The target is a hemerythrin domain-containing protein from a Myxococcales bacterium.

Target sequence: MTPPGSVRQFLEDQHELLELRLVALERAVRAHALTDAGQRLAGFRGHLARYVRTEERLLFPMYDHVAAAAVESTATATPTARMRDEHAGLGRLVAEIGGLLARGDADTSLLALGTLRSLLLVHGTKEAWIIYPRVAGALSTTMEDALVSDLRAGVPLAC

Starting binder sequence: MTIEELIEELRKIRGNMPDEVEQMREMKGLIEKNVKKFTPEEKNELQDKLVKLWEEGKEEKEKQ

Modelled complex:
Amino acid sequence: MTPPGSVRQFLEDQHELLELRLVALERAVRAHALTDAGQRLAGFRGHLARYVRTEERLLFPMYDHVAAAAVESTATATPTARMRDEHAGLGRLVAEIGGLLARGDADTSLLALGTLRSLLLVHGTKEAWIIYPRVAGALSTTMEDALVSDLRAGVPLAC
Amino acid sequence: MTIEELIEELRKIRGNMPDEVEQMREMKGLIEKNVKKFTPEEKNELQDKLVKLWEEGKEEKEKQ
Repeated sequence: MTPPGSVRQFLEDQHELLELRLVALERAVRAHALTDAGQRLAGFRGHLARYVRTEERLLFPMYDHVAAAAVESTATATPTARMRDEHAGLGRLVAEIGGLLARGDADTSLLALGTLRSLLLVHGTKEAWIIYPRVAGALSTTMEDALVSDLRAGVPLAC
Repeated sequence: MTIEELIEELRKIRGNMPDEVEQMREMKGLIEKNVKKFTPEEKNELQDKLVKLWEEGKEEKEKQ
């Protein structure tokens, strides 16, 4: 069980919320309610953008600081560099879905949404199993509480 | 199951299921079952191959 108020709980909560938005979006596309689907995609896109921004501004630099202190630096891509590349790819896929919906291509949109969901799931396992454990091992409870507070401030939820 | 086996099963699901929603649910379930067993390198490889799978499917639909 993940402790309440932890960075891991924050990550899990954000992925659950993004998944709920994707379920609603998929239902709208299946119903051929494409104006509604477009509005839902815009909401998902905004939420994803805020989530990836708060990770890239706060969580990933913390990981990089801790990892550099514990391991020899490399000339190759770091785990956070890979994660930033994945964020950019998710954004491009969301933009492609927007184009598909604007053209009325529900079938290709559903294929892309299923792919997006799968990509986001694999991405989240790397957050949970690679990024967070290294950060958590370096932080006191007080420091983690402060980090979680800052991460949450970066993803204000709009109703 | 290996990443290669997982990708092959995903391709079979996409090629054989007529309903795209069922297809996507089946693909997600299969990924969820396997991904926690993968090393970080294997998770990266899976991510890359999922992107390639999307590109292949997109190209196939554009030919129609």

All structures and binding outcomes here are computed predictions, not measurements.

Q: Binder W54, on helix 3, rests against target L93, T108, L111, A112 and T115. What is the expected binding outcome of W54N?

A: Probably diminished binding, with no reliable placement on the target. Small, polar asparagine presumably cannot cover this largely nonpolar patch. The starting design remains the parent sequence, the best so far.

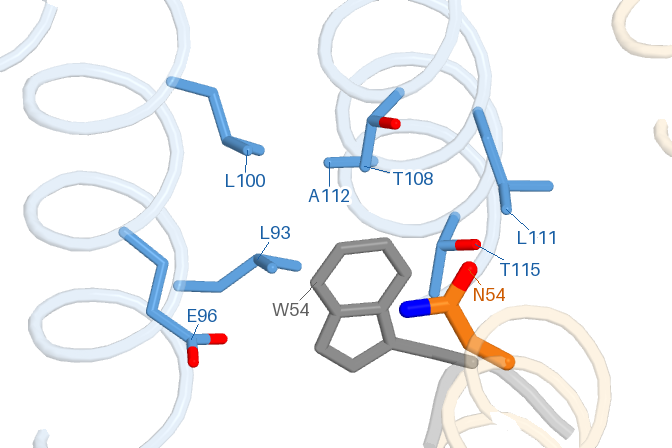
W54N overlaid on the parent's pose near target L93, L111 and T115, with the old side chain gray, the new one orange and target residues blue. Here and below, any dashes link polar atoms that lie close in one sampled model; the text counts only contacts that most of the models share.

Q: On binder helix 2, Q23 grazes target L111, while K28 pairs with target E19 but lies against the similarly charged R117. Is Q23R+K28Q likely to make the binder stickier?

A: Yes, likely stickier, and this mutant becomes the parent sequence. R23 makes no lasting contact. Q28 hydrogen-bonds to target S118 and the R117 and S118 backbone, and touches R117 and L121. Relieving charge repulsion may help, though neither mutation is tried alone.

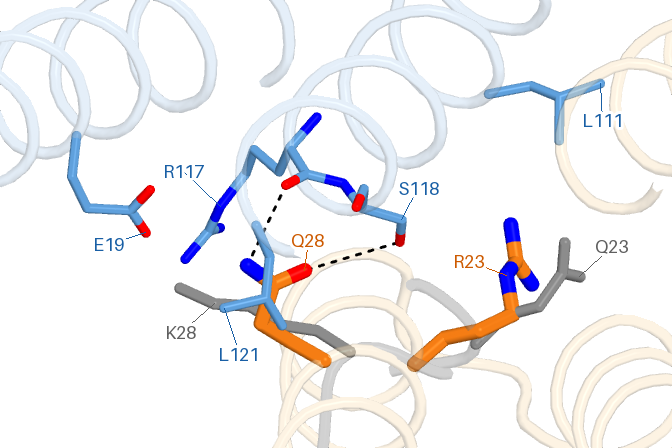
Q23R+K28Q with target E19, L111, R117, S118 and L121.

Q: Binder N44 lies against target R82 and hydrogen-bonds to both R82 and K126. Would N44K be predicted to impair recognition?

A: Yes, severely, and no dependable binding arrangement emerges. Lysine would bring a positive charge between two positive target residues, probably sacrificing the hydrogen bonds too.

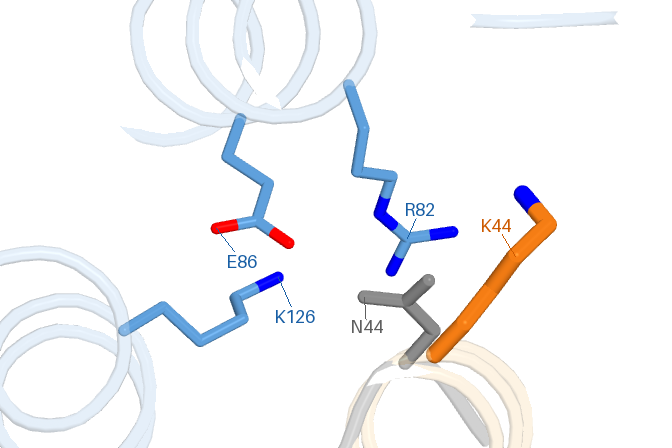
N44K overlaid on the parent's pose near target R82, E86 and K126.

Q: Binder L46 touches target V122, and W54 covers the patch around target L93 and L111. What does L46I+W54L do to predicted affinity?

A: It reduces it sharply, leaving the binder's placement uncertain. Leucine may be a poor substitute for a broad ring, but the branching of I46 could also contribute.

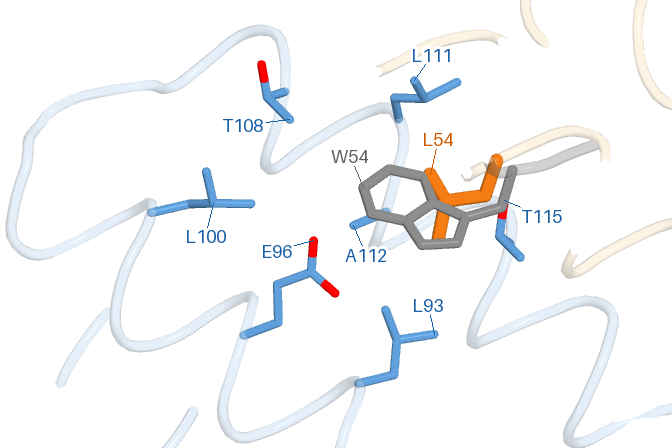
W54L near target L93, L111, A112 and T115.

Q: Binder E32 rests on target L121, and N44 bridges target R82 and K126. What is the expected outcome of E32Q+N44Y?

A: Probably much weaker binding, without a trustworthy model of the complex. Tyrosine may be too bulky for asparagine's polar niche, although the effect of E32Q cannot be separated out.

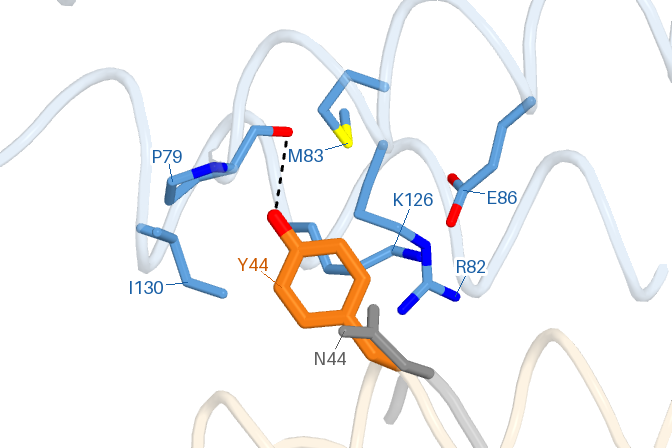
N44Y near target R82, M83, K126 and I130.

Q: Binder D48 forms a salt bridge with target R82. Is D48E likely to make the binder stickier?

A: No, likely far less sticky, with no convincing bound position. The charge is unchanged, so the extra methylene group may be awkward here, but the contacts do not explain so large a loss.

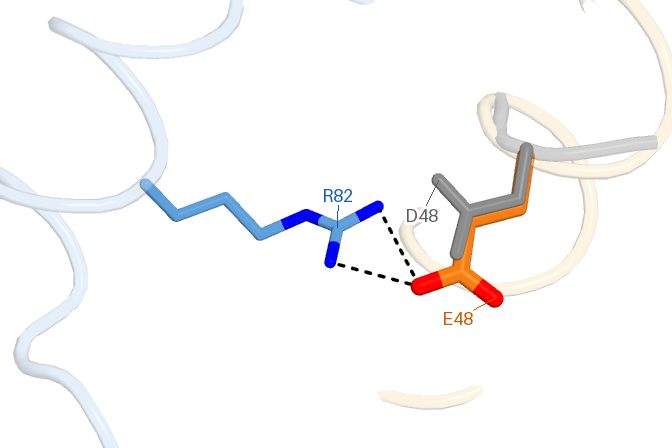
D48E beside target R82.

Q: Binder W54 still contacts target L93, T108, L111, A112 and T115. True or false: W54Y is predicted to impair recognition?

A: False; predicted recognition improves greatly, making this the new parent sequence. Y54 keeps all those neighbors except T108, which binder K58 now touches, and adds a hydrogen bond to target E96. Tyrosine seems to suit a nonpolar patch with an acidic rim, offering a ring for one and a hydroxyl for the other.

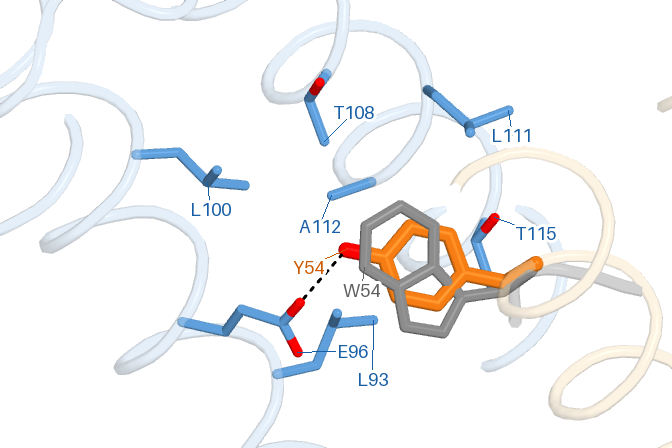
W54Y among target L93, E96, T108, L111, A112 and T115.

Q: Binder I31 sits against target S118 and L121. What does I31L do to predicted affinity?

A: It leaves it about the same, so the parent sequence keeps I31. L31 touches S118 but not L121, and binder E20 lies near the similarly charged target D107. Position 31 apparently tolerates either branched shape.

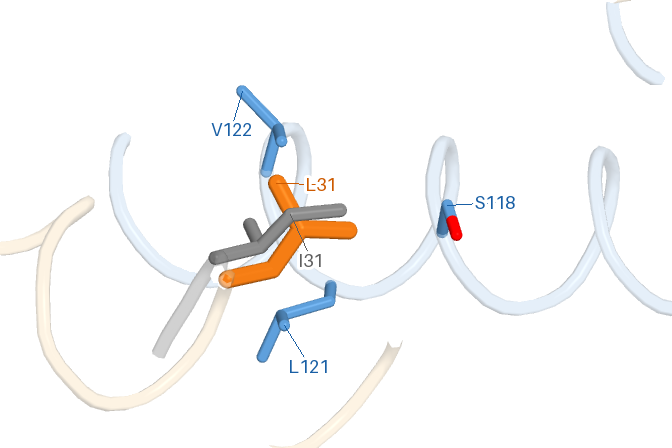
I31L beside target S118, L121 and V122.

Q: Binder Y54 covers target L93, L111, A112 and T115 and hydrogen-bonds to E96. What is the expected outcome of Y54I?

A: Probably greatly diminished binding, and the binder finds no clear position. Isoleucine has neither ring nor hydroxyl, suggesting that hydrophobicity alone is not enough here.

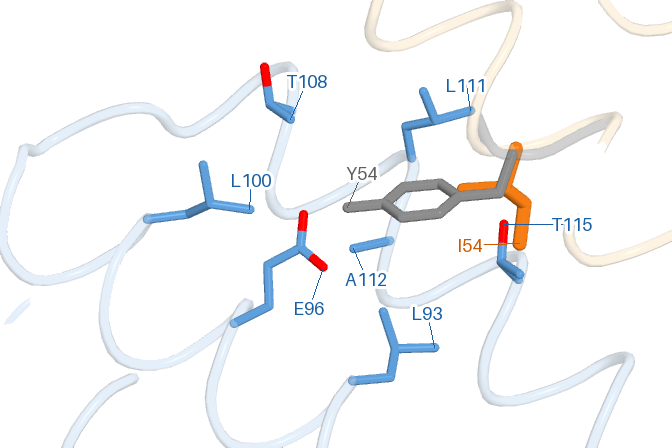
Y54I overlaid on the parent's pose near target L93, E96 and L111.

Q: Binder Y54 lays its ring on that patch and hydrogen-bonds to target E96. Is Y54F likely to make the binder stickier?

A: No, likely less sticky. F54 touches the same target residues but loses the hydrogen bond, while binder Q28 gains one to the target R117 backbone. Since only the hydroxyl is removed, its bond to E96 probably accounts for tyrosine's advantage.

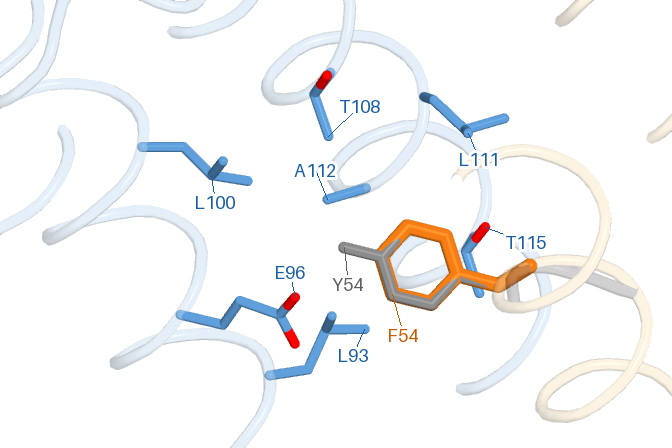
Y54F among target L93, E96, L111, A112 and T115.

Q: Binder N44 hydrogen-bonds to target R82 and K126, and Y54 to target E96. Would N44E+Y54F be predicted to impair recognition?

A: Yes, heavily, and no credible complex results. The loss exceeds that of Y54F alone, which implicates N44E. Despite its positive neighbors, position 44 seems to need asparagine's size and hydrogen-bonding pattern more than a complementary charge.

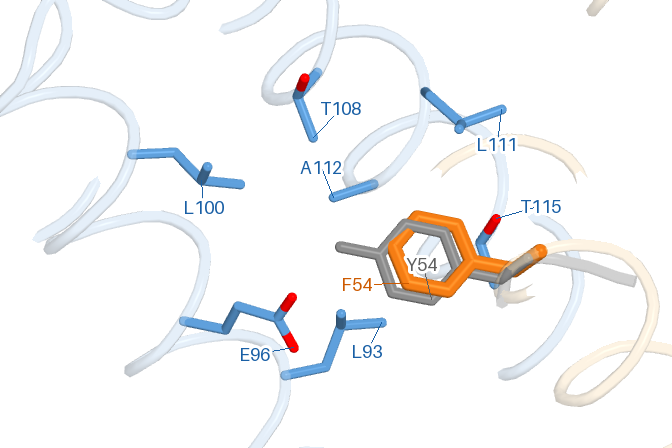
Y54F overlaid on the parent's pose near target L93, E96 and L111.

Q: Binder Q47 nestles among target E86, L119 and V122 and hydrogen-bonds to the L119 backbone. What does Q47K do to predicted affinity?

A: It lowers it substantially. K47 still touches E86 and L119, but loses V122 and the hydrogen bond, and forms no salt bridge with E86. A neutral amide probably fits this partly nonpolar site better than a charge.

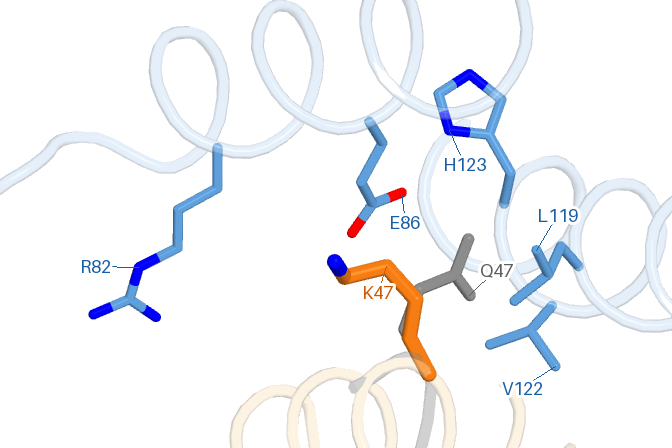
Q47K among target E86, L119, V122 and H123.

Q: Binder M17 lies in a loop and makes no consistent target contact. What is the expected outcome of M17I?

A: Probably improved binding, and the mutant becomes the parent sequence. I17 has no regular target partner either, and binder I31 loses contact with target S118. The contacts do not explain the gain; an effect on the loop's shape is one possibility.

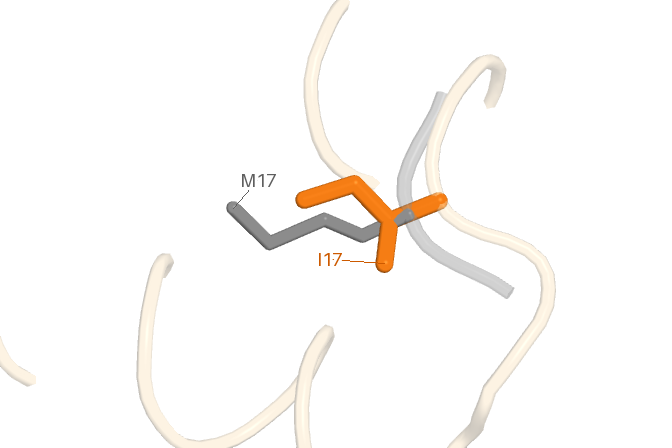
M17I, with no target residue close enough to draw.

Q: In this parent sequence, binder D48 still pairs with target R82. Is D48E likely to make the binder stickier here?

A: No, likely less sticky, though the drop is milder than before. E48 keeps the salt bridge. Both comparisons favor aspartate, perhaps because its shorter side chain holds the pair in a better geometry.

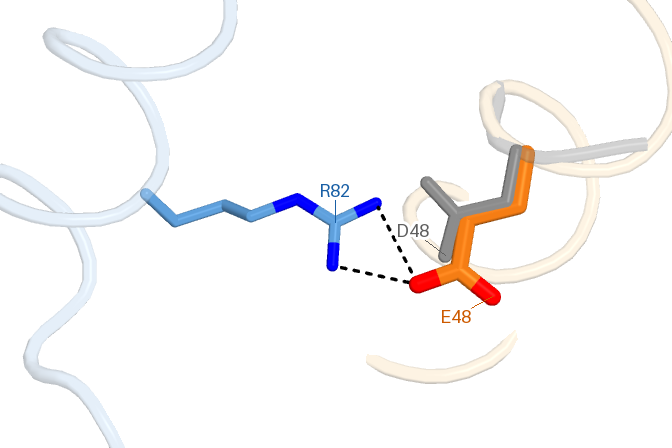
D48E next to target R82.

Q: Binder E20 pairs with target R30 and touches L110, while Q28 lies against target R117 and hydrogen-bonds to S118. True or false: E20D+Q28E is predicted to impair recognition?

A: True, by a wide margin. D20 keeps the R30 salt bridge but loses L110, and binder I31 regains target S118. E28 pairs with R117, yet gives up the S118 bond and sits near the negative target E19. With opposite charges flanking position 28, a neutral residue may fit best, though E20D could share the blame.

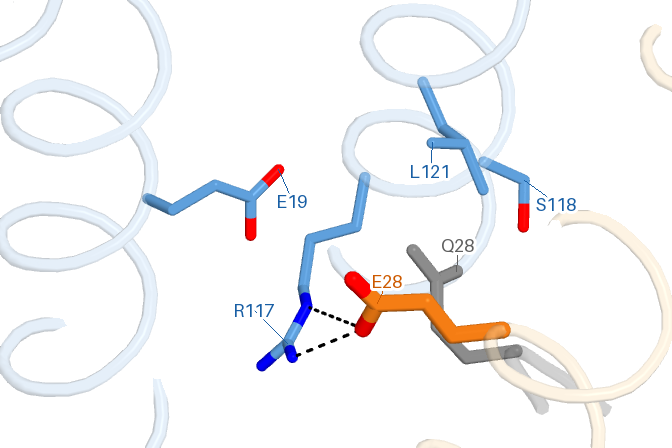
Q28E among target E19, R117, S118 and L121.

Q: Binder M24 touches target E26 and G114, and Y54 spans the patch from target L111 to E96. What does M24W+Y54I do to predicted affinity?

A: It cuts it steeply, leaving no reliable placement. Y54I was very damaging alone in an earlier parent sequence, so this mutant says little about tryptophan at 24.

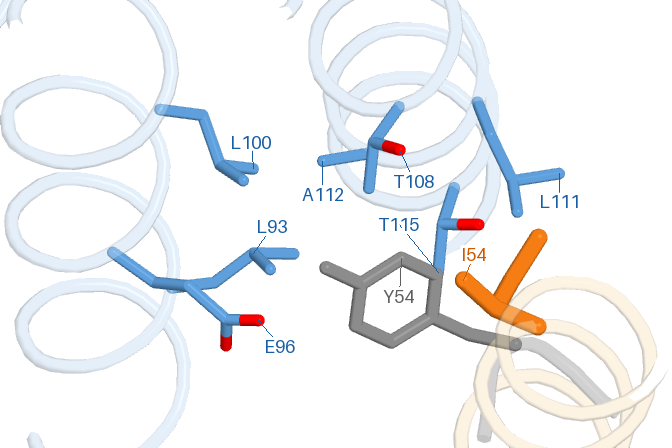
Y54I overlaid on the parent's pose near target L93, E96, L111 and T115.

The best design overall carries M17I+Q23R+K28Q+W54Y and is predicted to bind far better than the starting binder.

Final binder sequence: MTIEELIEELRKIRGNIPDEVERMREMQGLIEKNVKKFTPEEKNELQDKLVKLYEEGKEEKEKQ

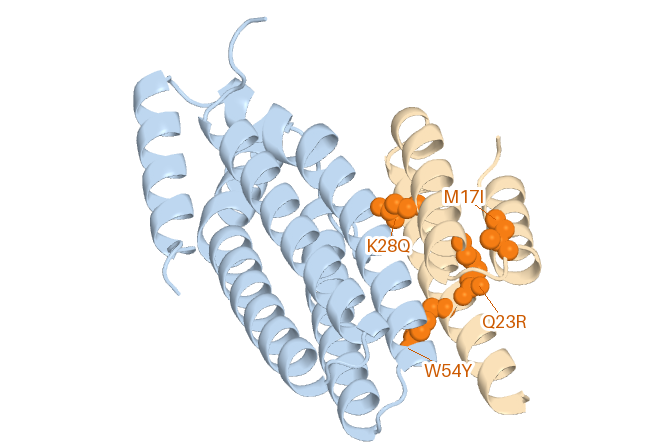
The whole final complex, with the target pale blue, the binder pale orange and side chains that differ from the start as orange spheres.

Q: What do the predictions favor in a binder for this target?

A: On binder helix 3, they favor an aromatic ring at 54 over target L93, L111, A112 and T115, ideally tyrosine with its hydrogen bond to E96. They also favor compact, neutral N44 between target R82 and K126, Q47 at the target L119 backbone, and short, acidic D48 against target R82. Binder L46, L50 and V51 supply nonpolar contact around target L119 and V122, though none is varied alone.

On binder helix 2, the favored design has neutral Q28 beside target R117 and S118, with E20 paired to target R30. Position 31 accepts isoleucine or leucine, and I17 helps without a steady target contact.

The predictions argue against nonaromatic residues at 54, lysine at 44 or 47, and a longer acid at 48. Glutamate or tyrosine at 44 and glutamate at 28 also look unfavorable, but appear only in double mutants. Throughout, placing an opposite charge near a charged target residue seems less dependable than preserving side-chain fit and hydrogen bonds.